Target, a BFN domain-containing protein from Actinomycetes: MSEMRVVGVRVELPANSPILLLREANGDRYLPIWIGQAEATAIAIELQGVRPARPLTHDLLKDVIGALGRQLQQVRITDLQEGTYFAELVFEGDIRVSARPSDSVALALRVGVPVHAEEAVLAEAGLIIPDEQEDEVEKFREFLDSISPEDFRGADT

Starting binder, a 63-residue minibinder: MSRVEKEVERMKKMSGKTLKRMLAFAIRMLIEAKEEGDPEKEEVVLEAISMVKDFIEEKAKQQ

A model of the two together, with the target as the first chain:
């Protein structure tokens, strides 16, 4: 099990699903997780330090947990099945609640607790950024350097 | 044929392993674009990531 740090989240316009990007705190693997718009916004707001006038859903969730006298200790990304990631909220007293990774991370950031990922998840879906370039990757780089956002919109036909 | 359309045709011929290496490289490009403060490049790279992810999922369905 590895502690993960939130590298960032990109809140996308309608054509693309938002991406939550995590990295091992003491390693070199990245874990990209495609998530919903509302959850991505909740994560982005917290990372930016923006304080809405009224609590959003994940702020309310934190407040409810506190009002009930419970302490979140960590969140864990526990499994990946057929492209779907699973997570757990872990409370004192070994109370565990199944959750989406997106909601878990949004809550973990607000409470200030660690995010972890199981080794099996990182072994299956973790990415190590290559230092070397092969012909196919080099051609992809040249492609990315040569186009603009408008070029993608023309290809959606 | 547009440059995007040509790249799509190239990706159709790639293995799932090659596509995953392209995804990892695209993530590096995203990190670099964000550090450089280049939002147009961030958008281009995010579009490409979405495209590569779709091909990875398509290859997985083909077993």
């Amino acid at each position: 099990m590895s502690e993960m740090r939130v590298v960032g989240v990109r809140v996308e316009l309608p054509a693309n699903s938002p991406i939550l990007l995590l990295r091992e705190a003491n390693g070199d693997r990245y874990l990209p997780i495609w998530i919903g718009q509302a959850e991505a916004t909740a994560i982005a707001i917290e990372l930016q330090g923006v304080r809405p006038a009224r609590p959003l859903t994940h702020d309310l969730l934190k407040d409810v947990i506190g009002a009930l006298g419970r302490q979140l200790q960590q969140v864990r990304i526990t499994d990946l099945q057929e492209g779907t990631y699973f997570a757990e909220l872990v409370f004192e007293g070994d109370i565990r609640v199944s959750a989406r990774p997106s909601d878990s991370v949004a809550l973990a950031l607000r409470v200030g607790v660690p995010v972890h990922a199981e080794e099996a998840v990182l072994a299956e879906a973790g990415l190590i950024i290559p230092d070397e370039q092969e012909d196919e990757v080099e051609k992809f780089r040249e492609f990315l350097d040569s186009i603009s956002p408008e070029d993608f919109r023309g290809a959606d036909t | 044929m547009s440059r995007v359309e040509k790249e799509v045709e190239r990706m159709k011929k790639m293995s799932g392993k090659t596509l995953k290496r392209m995804l990892a490289f695209a993530i590096r490009m995203l990190i670099e674009a964000k550090e450089e403060g280049d939002p147009e490049k961030e958008e281009v790279v995010l579009e490409a990531i979405s495209m590569v992810k779709d091909f990875i999922e398509e290859k997985a369905k083909q077993q």

The site has two parts: a helical stretch of the target bearing Phe140, Phe143, Leu144 and Phe152, and a group of strands bearing Arg10, Leu21, Tyr30 and Trp34. The binder's three helices span both. All structures and outcomes described here are computed rather than measured.

## Mutant 1: M11L and E47Y

With M11L and E47Y, predicted binding is improved. In the binder's third helix, Tyr47 keeps the glutamate's contact with target Phe152 and also reaches Pro14, while Leu11 in the first helix loses methionine's contact with target Phe140. An aromatic ring plausibly suits these nonpolar neighbours, although the mutations are not tested separately. Both enter the baseline.

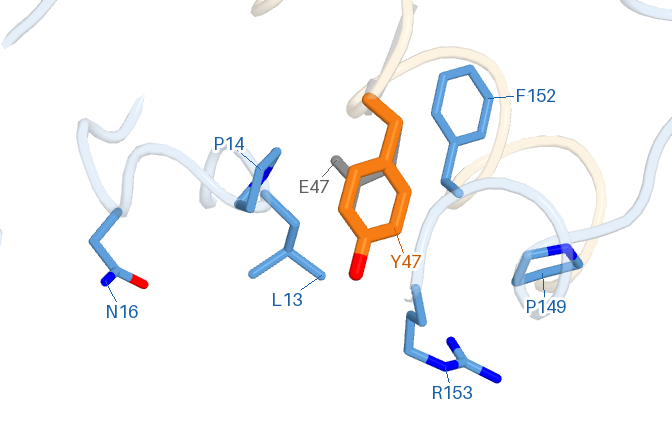
E47Y near target Pro14 and Phe152, with the old side chain gray, the new one orange and target residues blue. These views use one predicted model apiece and draw its polar contacts as dashes; the discussion ignores those that don't recur across predictions.

## Mutant 2: L23I and F25I

Making L23I and F25I in the second helix reduces predicted binding. Ile23 still meets target Leu127, and Ile25 retains target Val137 and Arg141 but gives up Pro130 and Glu132. Isoleucine branches close to the backbone, which may fit this helix poorly. The baseline stands.

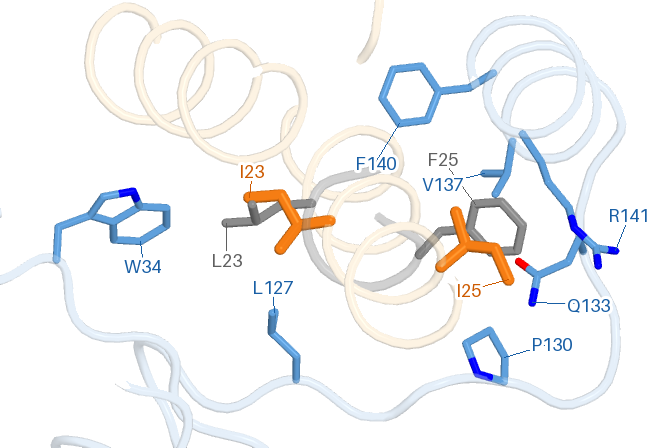
L23I and F25I beside target Leu127, Val137 and Arg141.

## Mutant 3: E7R and K41R

Predicted affinity falls sharply with E7R and K41R. Arg7 stays against target Phe143, and Arg41 preserves lysine's hydrogen bond to the target's Leu144 backbone and salt bridge to Asp145. Binder Val4 loses target Phe143 and Phe152, so reversing the charge at position 7 may unsettle the first helix. Neither mutation is kept.

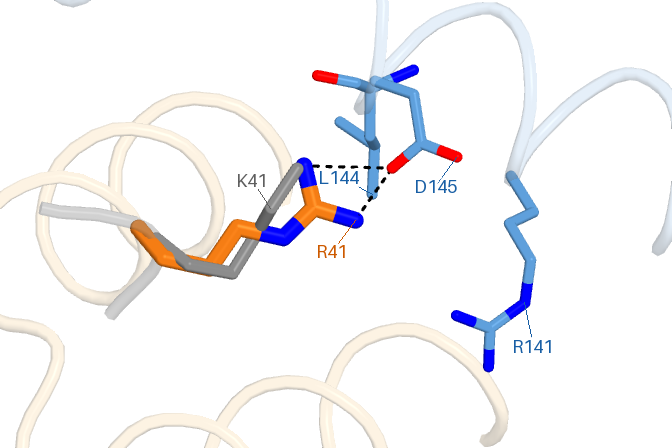
K41R with target Leu144 and Asp145.

## Mutant 4: A24V and Y47A

The mutant carrying A24V and Y47A ranks far lower than the baseline. Val24 adds target Ile129 to its contact with Leu127, but Ala47 loses target Pro14 and touches only Phe152. Removing the large side chain is a likely cost, though crowding by valine cannot be excluded.

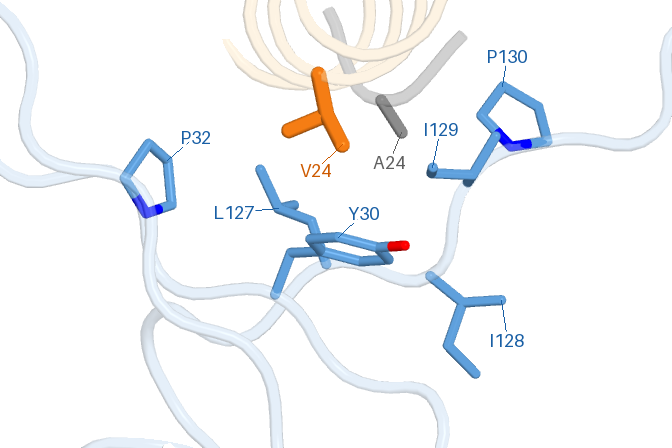
A24V near target Leu127 and Ile129.

## Mutant 5: I27L and R28P

Together, I27L and R28P are expected to hurt binding and are dropped. Leu27 meets target Leu21 and Pro32 as isoleucine did, and Pro28 still touches target Ile129. These contacts do not explain the loss, but proline lacks a backbone amide hydrogen and probably strains the second helix.

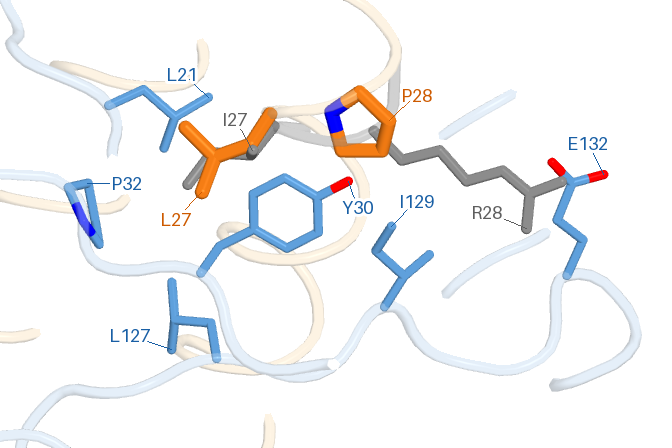
I27L and R28P facing target Leu21, Pro32 and Ile129.

## Mutant 6: Y47M and A48Y

Y47M with A48Y ranks far below the baseline. Met47 exchanges target Pro14 for Pro149. Where Ala48 only grazed the target, Tyr48 presses against its Phe140, Phe143, Leu144 and Phe152. Contacts along the binder's first helix also shift, suggesting that the ring may force the partners to rearrange.

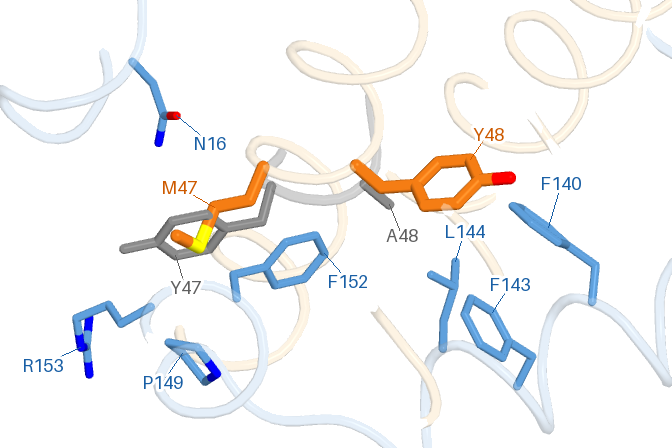
Y47M and A48Y among target Phe140, Phe143, Leu144 and Phe152.

## Mutant 7: F25L and K34M

Predicted affinity rises with F25L and K34M, and both are carried forward. Lys34 sat near the like charge of target Arg10, whereas neutral Met34 lies against target Val7, Arg10 and Leu21, plausibly replacing repulsion with nonpolar contact. Leu25 keeps only target Val137 and Arg141, just as Ile25 did, so losing the ring's other contacts need not be harmful.

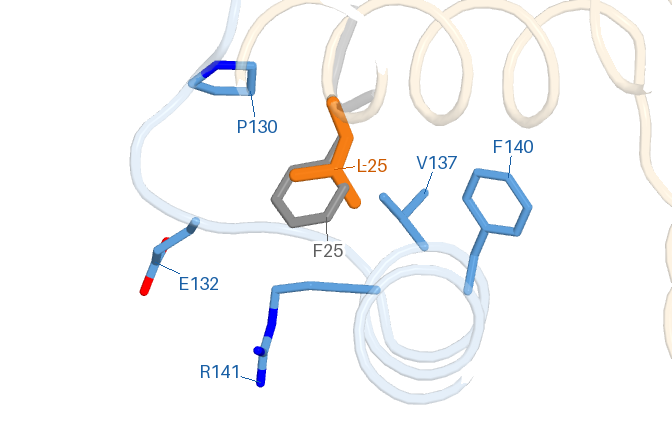
F25L beside target Val137 and Arg141.

## Mutant 8: K6R

K6R leaves predicted binding essentially unchanged. Neither side chain at this first-helix position makes lasting contact with the target, and the charge is conserved. The baseline retains lysine.

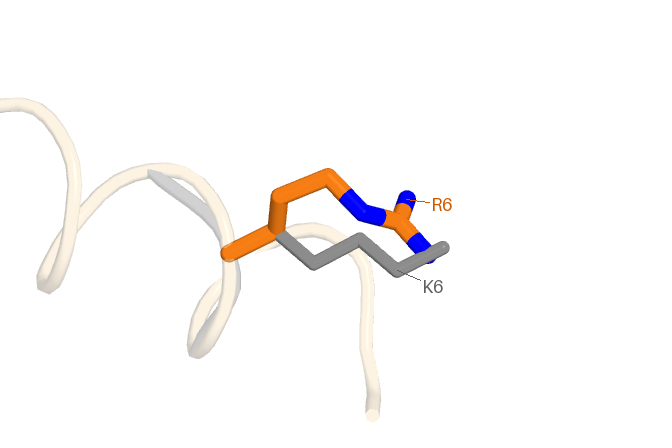
K6R, with no target residue close enough to be drawn.

## Mutant 9: L46D and K53F

Combining L46D and K53F in the third helix greatly reduces predicted binding. Leu46 covered target Arg10, Val11, Glu12 and Leu13, but Asp46 reaches only Leu13. Phe53 stays against target Trp34 while forfeiting lysine's salt bridge to Glu12, and binder Ser50 loses its hydrogen bond to that glutamate. Adding an acid and removing a base near target Glu12 probably both cost. The mutant is discarded.

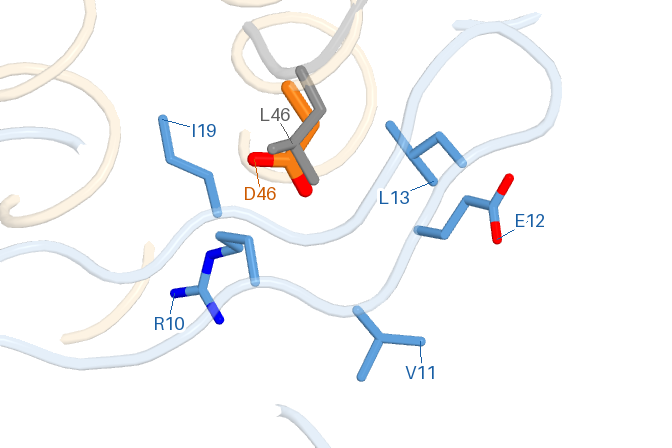
L46D alongside target Arg10, Val11, Glu12 and Leu13.

## Mutant 10: I31E

On its own, I31E improves predicted binding and joins the baseline. Glu31, in the second helix, keeps isoleucine's contacts with target Val7 and Tyr30, and adds salt bridges to Arg5 and Arg23 and a hydrogen bond to Tyr30. The gain likely comes from giving this basic patch a complementary charge while retaining nonpolar contact.

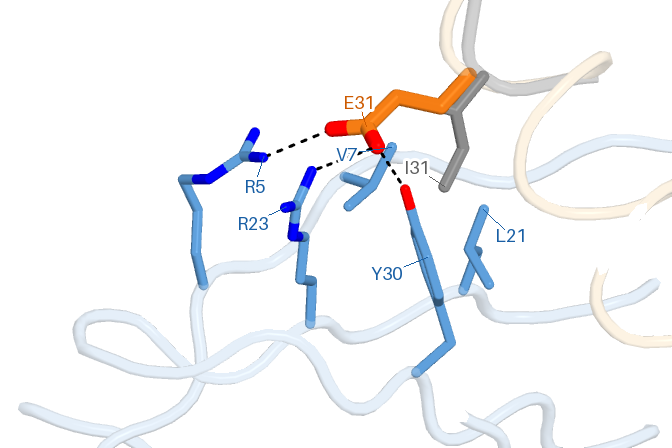
I31E with target Arg5, Val7, Arg23 and Tyr30.

## Mutant 11: V44F and A48L

A steep fall in predicted affinity follows V44F and A48L. Val44 nestled among target Leu144, Ile147, Ser148 and Pro149; Phe44 keeps only Ile147 of these and meets Phe143 and Phe152 instead. Leu48, though larger than alanine, merely brushes the target. This face of the third helix appears short of room, and the baseline is retained.

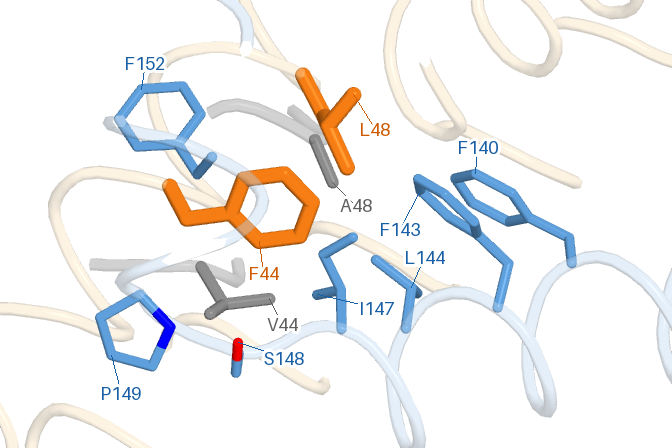
V44F and A48L near target Phe143, Leu144, Ile147 and Phe152.

## Mutant 12: L30Q and V44I

With L30Q and V44I, the design ranks far lower and is set aside. No reliable bound arrangement is predicted, so the new contacts are unknown. Leu30 previously lay against target Arg10, and Val44 against the stretch from Leu144 to Pro149. Added polarity at the former or bulk at the latter could be responsible.

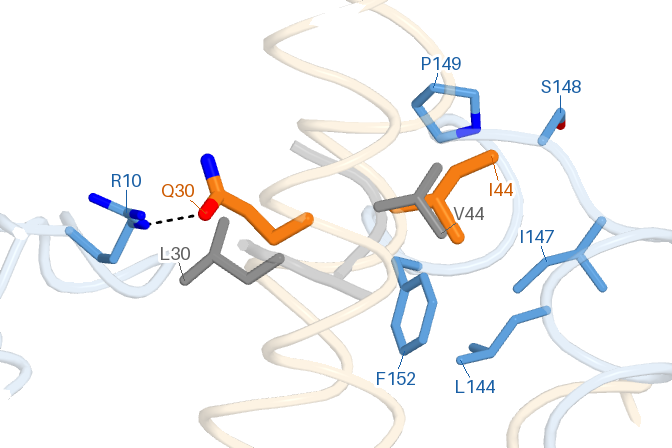
L30Q and V44I with target Arg10, Leu144, Ile147 and Pro149.

## Mutant 13: M22V and L25W

M22V and L25W are expected to hurt binding substantially, and neither is adopted. Val22 keeps target Phe140 but loses methionine's reach to Glu136 and Val137. Trp25 adds target Pro130, yet binder Met29 and Lys41 lose their hold on target Leu144 and Asp145. The shorter valine may leave a gap, or the bulky indole may displace neighbours.

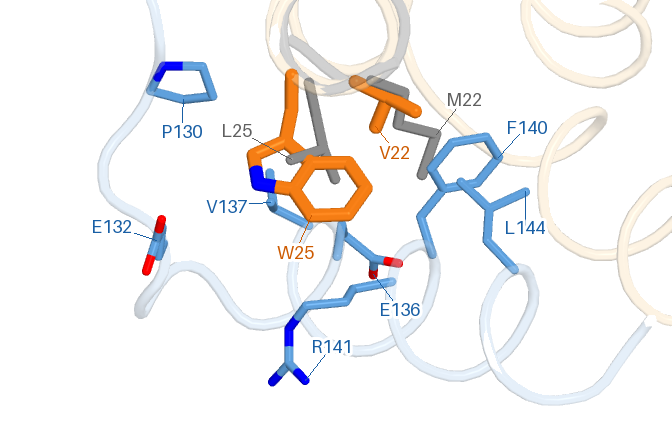
M22V and L25W near target Pro130, Val137, Phe140 and Arg141.

## Mutant 14: E7D and R28L

Predicted binding is reduced by E7D with R28L, leaving the baseline in place. The shorter Asp7 keeps target Phe143 but loses Phe140, while Leu28 keeps target Tyr30 but loses Ile129. Binder Arg3 and Val4 also shed contacts, hinting at a less well seated first helix.

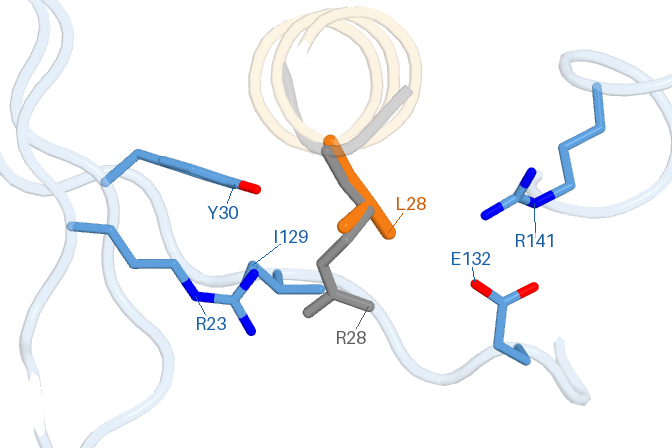
R28L near target Tyr30 and Ile129.

## Mutant 15: R10Q and R28V

The mutant with R10Q and R28V ranks about level with the baseline and is not adopted. Binder Gln10 loses arginine's salt bridge and backbone hydrogen bond to target Glu136, while Val28 preserves contact with target Tyr30 and Ile129. Unless the effects cancel, neither arginine is essential.

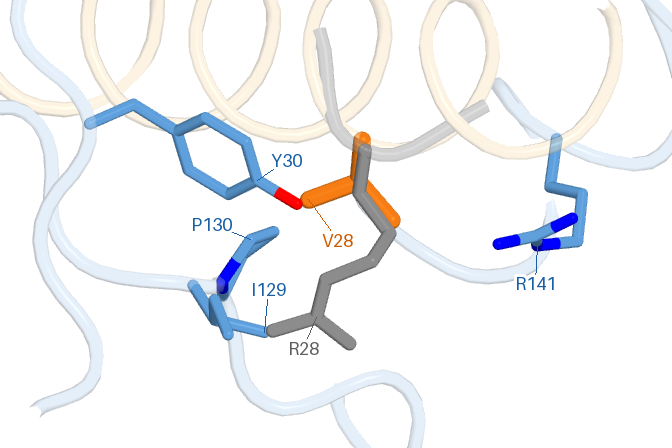
R28V beside target Tyr30 and Ile129.

## Mutant 16: K41R and Y47R

Predicted affinity holds about steady with K41R and Y47R, so the baseline stays. Arg41 loses the salt bridge to target Asp145 but hydrogen-bonds to the backbone of Leu144 and Ile147. Arg47 keeps target Leu13 and Phe152, loses Pro14, and pairs with Asp156 despite the nearby positive Arg153. Tolerance of K41R here points to E7R as the likelier liability in mutant 3, although the backgrounds differ.

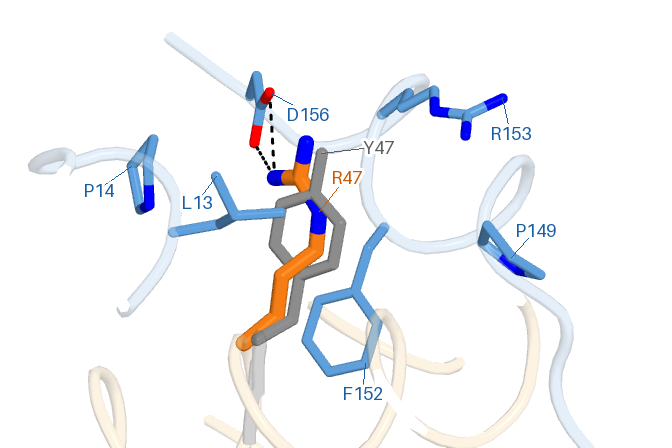
Y47R among target Leu13, Phe152, Arg153 and Asp156.

## Mutant 17: R3K and K20L

R3K and K20L make no appreciable difference to predicted binding and are not kept. Lys3 maintains the hydrogen bond to the target's Ser146 backbone and the contact with Ile147, but loses the Asp151 salt bridge, which seems dispensable. Binder position 20 only skims target Leu127 with either side chain.

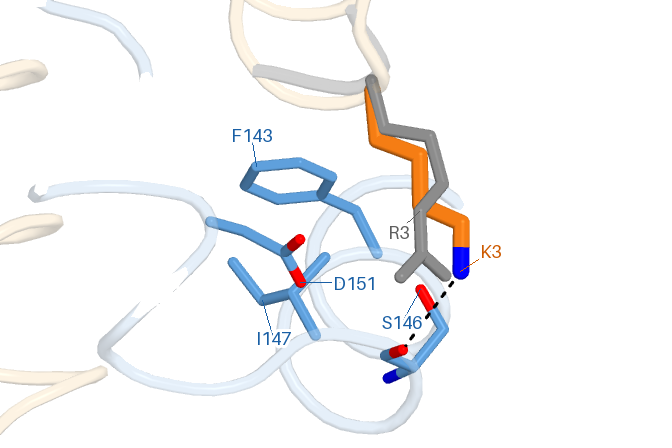
R3K near target Ser146, Ile147 and Asp151.

## What the predictions favor

The best design is mutant 10, which carries M11L, F25L, I31E, K34M and E47Y. It ranks far higher than the starting binder, and its interface is predicted with confidence.

Final binder: MSRVEKEVERLKKMSGKTLKRMLALAIRMLEEAMEEGDPEKEEVVLYAISMVKDFIEEKAKQQ

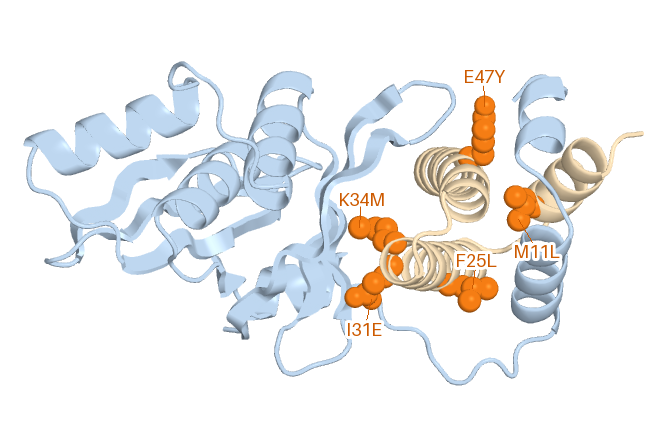
The final complex, with the target pale blue, the binder pale orange and the side chains that differ from the start as orange spheres.

Against the target's strands, the predictions favor matching charge while keeping nonpolar cover. The clearest case is glutamate at binder position 31, facing target Arg5 and Arg23. The remaining preferences are inferred from paired mutations: neutral Met34 beside target Arg10, Leu46 along the strand from Arg10 to Glu12, and Lys53 opposite target Glu12.

Against the target's helical stretch, fit appears to matter more than added bulk. The favored binder has Glu7 and Met22 at target Phe140, Leu25 at target Val137, and compact Val44 and Ala48 at target Leu144. Position 47 suits a large side chain able to reach target Leu13 and Phe152, with tyrosine retained and arginine tolerated. Binder positions 3, 6, 10, 20 and 41 accept some change.

The predictions argue against enlarging binder positions 44 or 48, putting proline in the second helix, replacing Glu7 with arginine or aspartate, and bringing more negative charge toward target Glu12.